The starting design is a 122-residue nanobody that sits against ADP-ribose pyrophosphatase from Bacilli, mainly through its CDR3 loop. Every structure and binding outcome here comes from computation rather than measurement.

Target: MANYIREIRSKVGHMPIFLNAVAGAVVNEQGQLLLQKRTDAGNWSLPGGMMEYGETFVETLQREMKEDAGLLVEPVKALHTFDQGFTTYPNGDQAQIICRFYLVKPVGGSLAEADPKETLALQYFDFDQLPPLFNQQSRDMISFVQAYLQAH

Starting binder: QVQLAESGGGLVQAGGSLRLSCAASGRDFDKFNMGWFRQAPGKERDFVAGINPKGDESYYADSVKGRFTITRDNYKNTLYLQMDSLKPEDTAVYYCKGVVFGPFPWVRFAVWGQGTLVTVSS

Predicted starting complex, target first:
């Protein structure tokens, strides 16, 4: 991921580029949602990350869930694809981020195996007692999880 | 573009206090999540403390909770780290980091300072 972005920026400068991301929602048997508190941001969001060149969405999902949450996962459902992630960064770089959002099921690993350089904490929360979230985008993603669980 | 410069490091006895500053130049300091990291000799760079753009929410590594306080002054474009009850294991090069996120936490713009050395003697 970092290598690809650095390389493309060296060739195109600040021009708008598309970037692809994946995120995964884990709901335990008690109906609680897994959230991650990241370093640098100090707030709670869903685990996920950027697609690397050569990966499928599922390959990205499985790699990022292992890195962020320590979990080996299988996709249960593609809940939504977010395509309105426009941003301009302080250096002038422009991007439109496409994020494919999955409900996932753990099939191995453990939260203790998460990469401590990226993750301050991992915790399951009741949907009616969520901690302060990273932003409105995180709240919207959680709403898709709740809607799916209520209909199924 | 924003550039970061740390200052305030030095030699201090165990139990002492020190205040680090990180001066930001350029625009949009008030859009940055800010943080302090440190790198002890022979070790990787570790998270110390972070603060949101408004300055009303801060968070700390367990090893410094209750001893260190992160603050920011958005009028002066400066980030601070007040370090109290210093221990020899706090000896490290301390780095200031600024991060701006898009709508997702995984795509970010980050900038680092050059570091300031803090040495805590027993």
């Amino acid at each position: 991921m970092a290598n690809y972005i650095r390389e493309i920026r060296s060739k195109v400068g600040h021009m708008p580029i598309f970037l692809n991301a994946v995120a995964g929602a884990v709901v335990n048997e008690q109906g609680q949602l897994l959230l991650q508190k990241r370093t640098d941001a100090g707030n709670w969001s869903l685990p996920g990350g950027m697609m690397e060149y050569g990966e499928t969405f599922v390959e990205t999902l499985q790699r990022e869930m292992k890195e962020d949450a320590g979990l080996l996962v299988e996709p249960v459902k593609a809940l939504h694809t977010f395509d309105q992630g426009f941003t301009t960064y302080p250096n002038g770089d422009q991007a439109q981020i496409i994020c494919r959002f999955y409900l996932v099921k753990p099939v191995g690993g453990s939260l203790a195996e998460a990469d401590p350089k990226e993750t301050l904490a991992l915790q399951y929360f009741d949907f009616d007692q969520l901690p302060p979230l990273f932003n409105q985008q995180s709240r919207d993603m959680i709403s898709f999880v709740q809607a799916y669980l209520q209909a199924h | 573009q924003v550039q970061l410069a740390e200052s305030g490091g030095g030699l201090v006895q165990a139990g002492g206090s020190l205040r680090l500053s990180c001066a930001a130049s350029g625009r949009d300091f008030d859009k940055f999540n800010m943080g302090w990291f440190r790198q002890a000799p022979g070790k990787e760079r570790d998270f110390v403390a972070g603060i949101n753009p408004k300055g009303d929410e801060s968070y700390y590594a367990d090893s410094v909770k209750g001893r260190f306080t992160i603050t920011r002054d958005n009028y002066k474009n400066t980030l601070y780290l007040q370090m109290d009850s210093l221990k020899p294991e706090d000896t490290a090069v301390y780095y200031c980091k600024g991060v701006v996120f898009g709508p997702f936490p995984w795509v970010r713009f980050a900038v680092w300072g050059q570091g300031t050395l803090v040495t805590v003697s027993s």

Numbering runs sequentially along each chain, not by an antibody scheme. Binder residues F104, P105, W106 and V107 lie against a largely nonpolar surface that includes the target's A21, A23, M50, I97 and F134. The binder's K97 and R108 form salt bridges with target D40, while CDR1 reaches target P90 and CDR2 rests on target A41, G42 and L120. Each round mutates the incumbent, the best design so far.

Q: In CDR1, binder F32 rests on target P90. Is F32->Y predicted to make the binder less sticky?

A: No, stickier, and it becomes the incumbent. Y32 still touches P90, now joined by binder Q1, while W106 and V107 in CDR3 give up some contacts. These shifts do not clearly explain the gain.

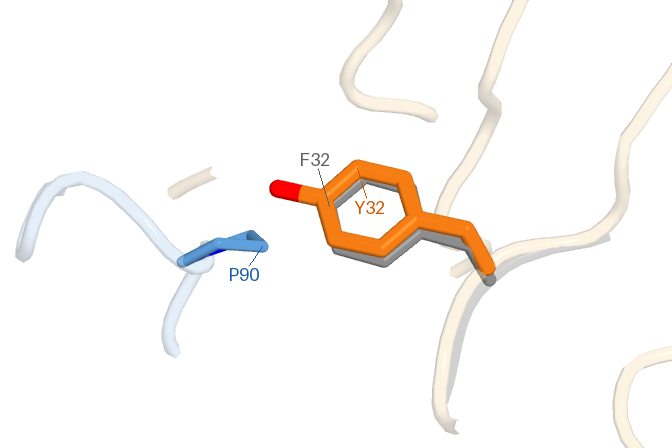
F32->Y beside target P90, with the old side chain gray, the new one orange and the target blue. Dashes in these pictures mark polar contacts in a single prediction; a bond that most other predictions lack is treated as absent in the text.

Q: In CDR3, binder W106 lies against target A21, A23, G48, G49 and M50. Would W106->F make the binder better?

A: Probably not; predicted binding looks unchanged, so the incumbent stays. F106 keeps most of those neighbours and trades M50 for target C99. A smaller aromatic ring seems sufficient here.

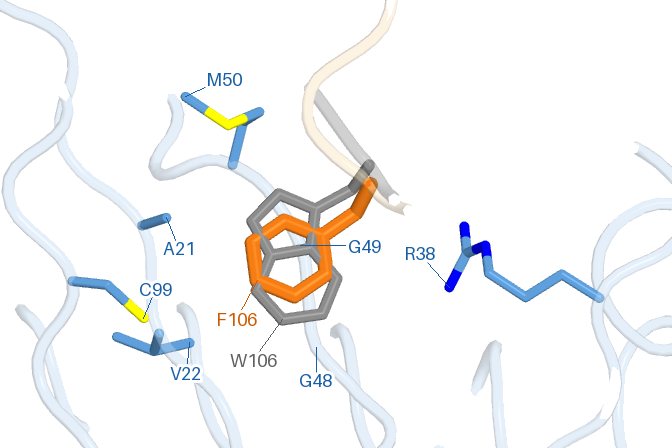
W106->F among target A21, G48, G49, M50 and C99.

Q: Does W106->I, replacing the same tryptophan on that alanine- and glycine-lined surface, lose affinity?

A: Yes, the predicted loss is large, and W106 stays. I106 reaches only target G48 and G49, and binder P105 loses contact with target R38. A short, branched side chain probably cannot cover the surface as a flat ring does.

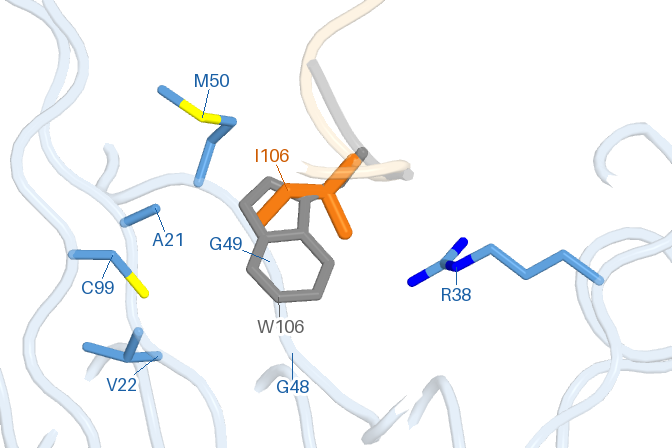
W106->I among target A21, R38, G48, G49 and M50.

Q: Binder Y32 touches target P90, Y59 touches A41 and G42, P103 meets G85 and hydrogen-bonds through its backbone to N135, and W106 sits as before. Does Y32->W + Y59->L + P103->G + W106->N make the binder less sticky?

A: Yes, far less in the prediction, and the set is dropped. The binder cannot be placed reliably, so there are no new contacts to read. Losing the ring at 106 is a plausible cause, given the isoleucine result, but any of the mutations could contribute.

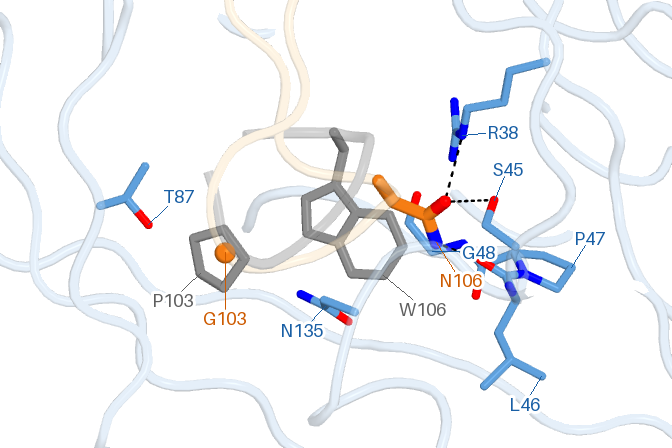
W106->N + P103->G with target R38, G48, T87 and N135.

Q: Binder F101, in CDR3, contacts target D40, A41 and F134. Would F101->H be an improvement?

A: Probably, yes: predicted binding improves, and H101 is carried forward. It stays against D40 and F134 and adds a hydrogen bond to the D40 backbone. Binder N33 now reaches D40 and Y59 reaches target T39, although K97 loses its salt bridge. Histidine may suit this partly polar spot by offering both a ring and a hydrogen-bonding nitrogen.

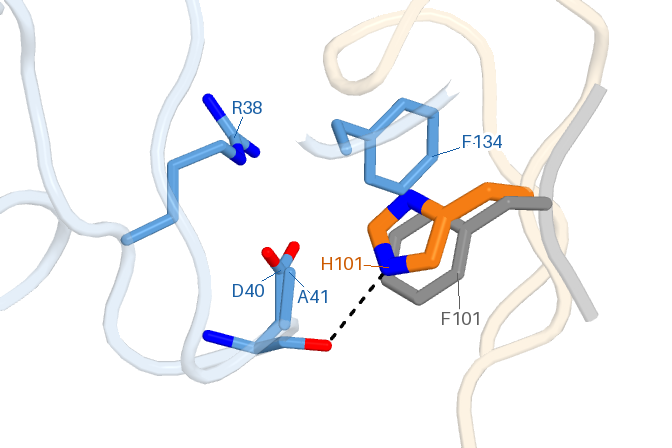
F101->H with target R38, D40, A41 and F134.

Q: In CDR2, binder Y59 rests on target T39, A41, G42 and L120, hydrogen-bonding to the backbones of T39 and A41. Does Y59->K cost affinity?

A: Yes, modelled affinity falls, and the incumbent stands. Lysine adds a hydrogen bond to the backbone of target R38 but leaves G42. The ring's packing may be worth more than extra hydrogen bonding from a flexible chain.

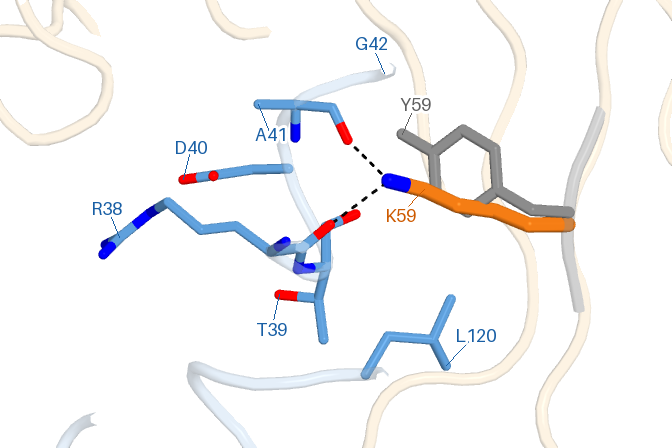
Y59->K with target R38, T39, A41, G42 and L120.

Q: Binder G102 only grazes target T87, Y89, F134 and N135. Is the binder less sticky with G102->A?

A: Yes, it is predicted to be much less sticky, so glycine stays. A102 brushes only T87, and binder N33 and V99 lose contact with target D40. The loop may need a backbone shape that glycine adopts easily, or may lack room for a methyl group.

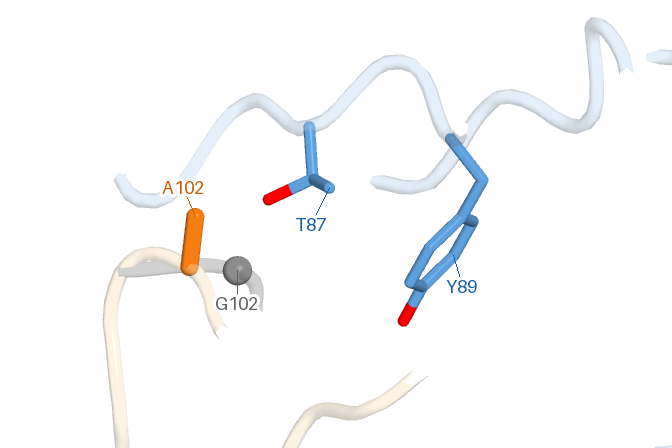
G102->A near target T87 and Y89.

Q: Binder R108 forms salt bridges with target D40 and E118 but lies near the target's positive R38. Would R108->H help?

A: Probably not; computed binding is about the same, and R108 remains. Histidine only skims target R38, D40 and Y89. Relief from charge repulsion, or new contacts made by binder P103 and W106, may offset the lost salt bridges.

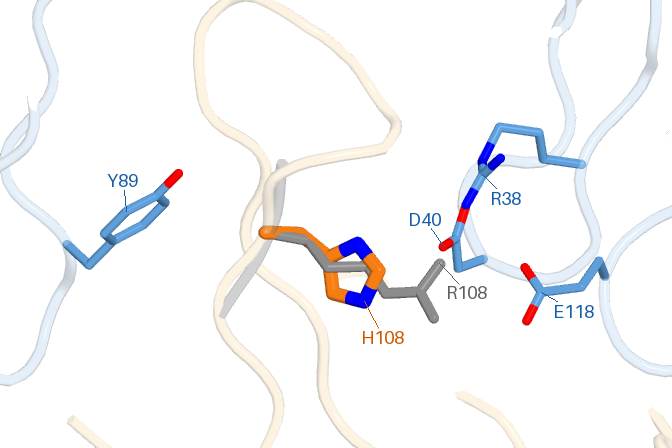
R108->H near target R38, D40, Y89 and E118.

Q: Binder D28 has no steady partner, H101 bonds to target D40, W106 covers the surface around A21 and G48, and R108 pairs with D40 and E118. Does D28->G + H101->F + W106->F + R108->G lose affinity?

A: Yes, predicted affinity drops, and none of these is kept. F101 lacks the hydrogen bond, G108 merely brushes target Y89, F106 keeps most of the packing, and G28 stays clear of the target. Undoing the helpful histidine probably contributes, though this round cannot separate the effects.

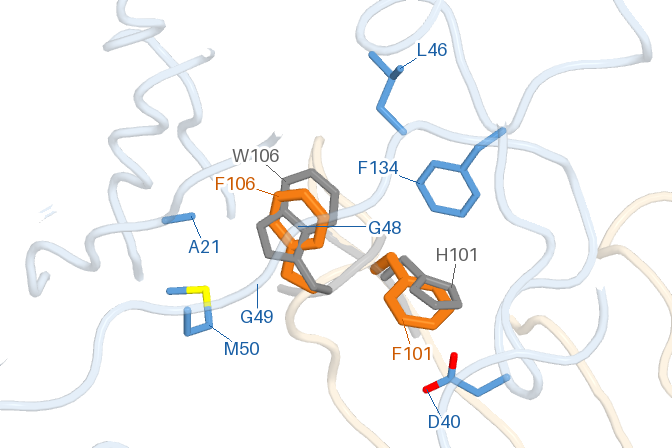
W106->F + H101->F with target A21, D40, G48, M50 and F134.

Q: Binder Y59 bonds to target T39 and A41, W106 and R108 sit as just described, and A110 makes no lasting contact. Does Y59->F + W106->F + R108->K + A110->D weaken the binder's grip?

A: No, the predicted grip is stronger, and the whole set enters the incumbent. F59 keeps tyrosine's packing without its hydrogen bonds, and F106 lies on target A21, A23, G48, G49 and C99. K108 retains the D40 salt bridge, still near R38, while D110 finds no steady partner. The contacts offer no clear explanation, and no single mutation can take the credit.

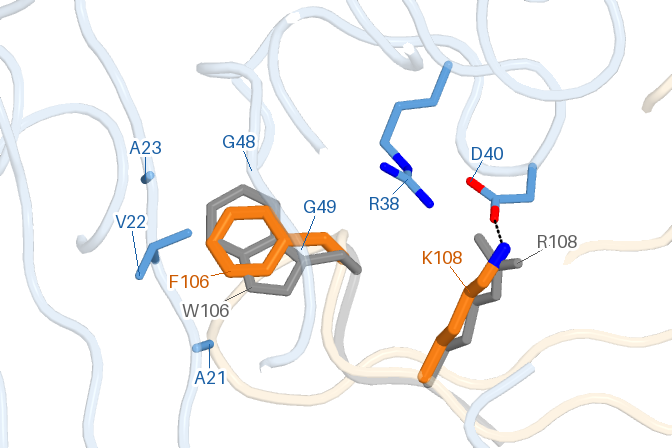
W106->F + R108->K with target A21, A23, R38, D40 and G48.

Q: Binder D28 and D56 have no steady contacts, F59 rests on target T39, A41, G42 and L120, and K108 pairs with target D40. Would D28->G + D56->S + F59->Y + K108->G make the binder better?

A: Probably not; it looks worse in the prediction and is set aside. Y59 bonds to the backbones of T39 and G42, G108 loses the salt bridge, and G28 and S56 remain without partners. Both variants with glycine at 28 and 108 fare worse, perhaps through looser loops, but neither glycine is tested alone.

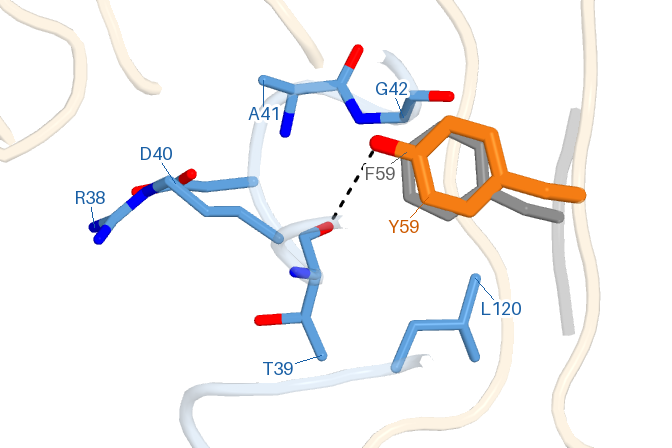
F59->Y with target T39, A41, G42 and L120.

Q: Binder V99, in CDR3, sits against the target's acidic D40. Does V99->R lose affinity?

A: Yes, computed affinity falls sharply, and valine stays. R99 keeps the contact and even forms a salt bridge with D40, so the contacts do not account for the loss. Its bulk may strain the loop, or its charge may be costly to bury.

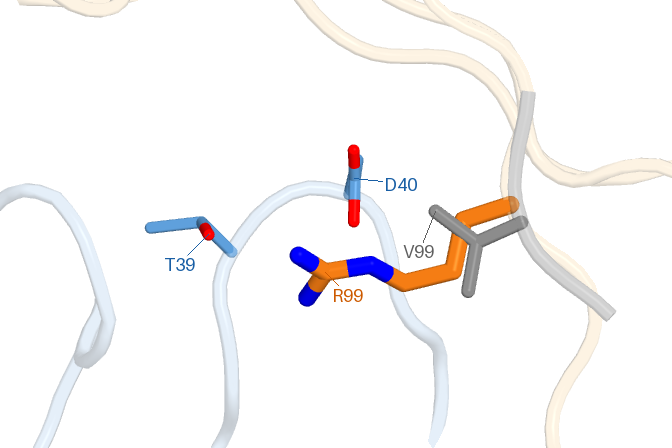
V99->R beside target T39 and D40.

Q: Binder V100 leans on target P90. Does V100->P make the binder less sticky?

A: Yes, the predicted loss is large, and the incumbent holds. No trustworthy placement emerges for this variant. Proline restricts the backbone and removes its amide hydrogen, which could distort CDR3.

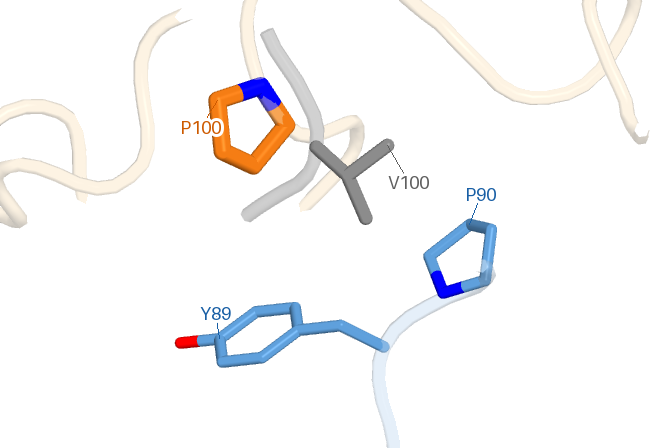
V100->P, laid onto the earlier design's pose, near target Y89 and P90.

Q: Binder G102 grazes target T87, Y89 and F134, and binder F104 nestles among target F82, I97, C99, Q137 and M141. P105 touches target R38, S45 and F134, and F109 touches target Y89 and N91. Would G102->D + F104->W + P105->M + F109->L improve the binder?

A: Probably not; modelled binding is far worse, and the set is discarded. D102 meets Y89, while W104 leaves F82, C99 and M141 for target Q84, G85 and T87. M105 loses R38, and L109 loses N91. Replacing G102 could be enough, judging by alanine, though the shifted ring may also hurt.

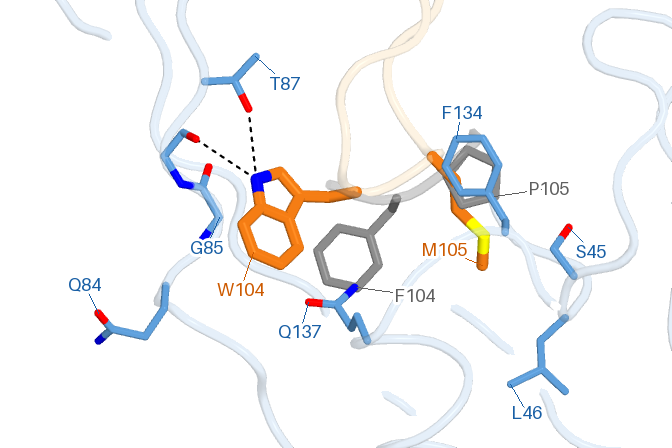
F104->W + P105->M with target S45, Q84, G85, T87, F134 and Q137.

Q: Returning to binder V100 on target P90, does V100->F cost affinity?

A: Yes, predicted affinity is lower, and valine is retained. F100 keeps P90 and adds target Y89, which also gains a hydrogen bond from the backbone of binder V107. Those gains do not explain the result; with proline also unfavorable, valine's size and backbone preference may fit the loop better.

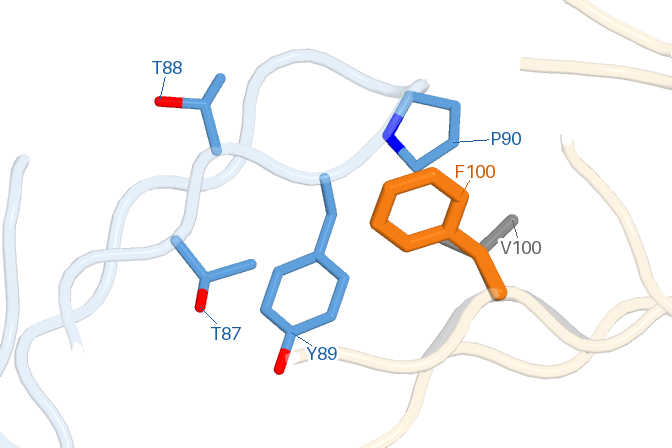
V100->F near target T87, T88, Y89 and P90.

The best design overall comes from round ten and is predicted to bind far better than the start. It carries F32->Y + Y59->F + F101->H + W106->F + R108->K + A110->D.

Final binder: QVQLAESGGGLVQAGGSLRLSCAASGRDFDKYNMGWFRQAPGKERDFVAGINPKGDESFYADSVKGRFTITRDNYKNTLYLQMDSLKPEDTAVYYCKGVVHGPFPFVKFDVWGQGTLVTVSS

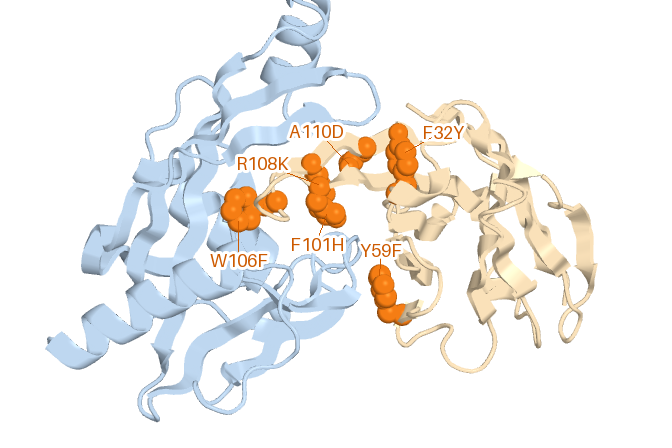
The whole final complex, with the target pale blue, the binder pale orange and side chains that differ from the start as orange spheres.

Against this target, the predictions favor a nonpolar CDR3 tip, with binder F104, P105 and V107 around an aromatic residue at 106. Phenylalanine or tryptophan serves there, on target A21, A23, G48 and G49, whereas isoleucine does not. Beside target D40, they favor histidine at binder position 101. Lysine at 108 pairs with D40 too, though histidine's showing at that position suggests the salt bridge is dispensable. On the flanks, they favor tyrosine at binder position 32, against target P90, and an aromatic ring at 59, against target A41, G42 and L120.

The predictions also favor keeping the binder's compact V99, V100 and G102, which probably support the loop's shape. The changes to avoid are arginine at 99, proline or phenylalanine at 100, a side chain at 102 and lysine at 59, even where they offer an extra contact, hydrogen bond or salt bridge.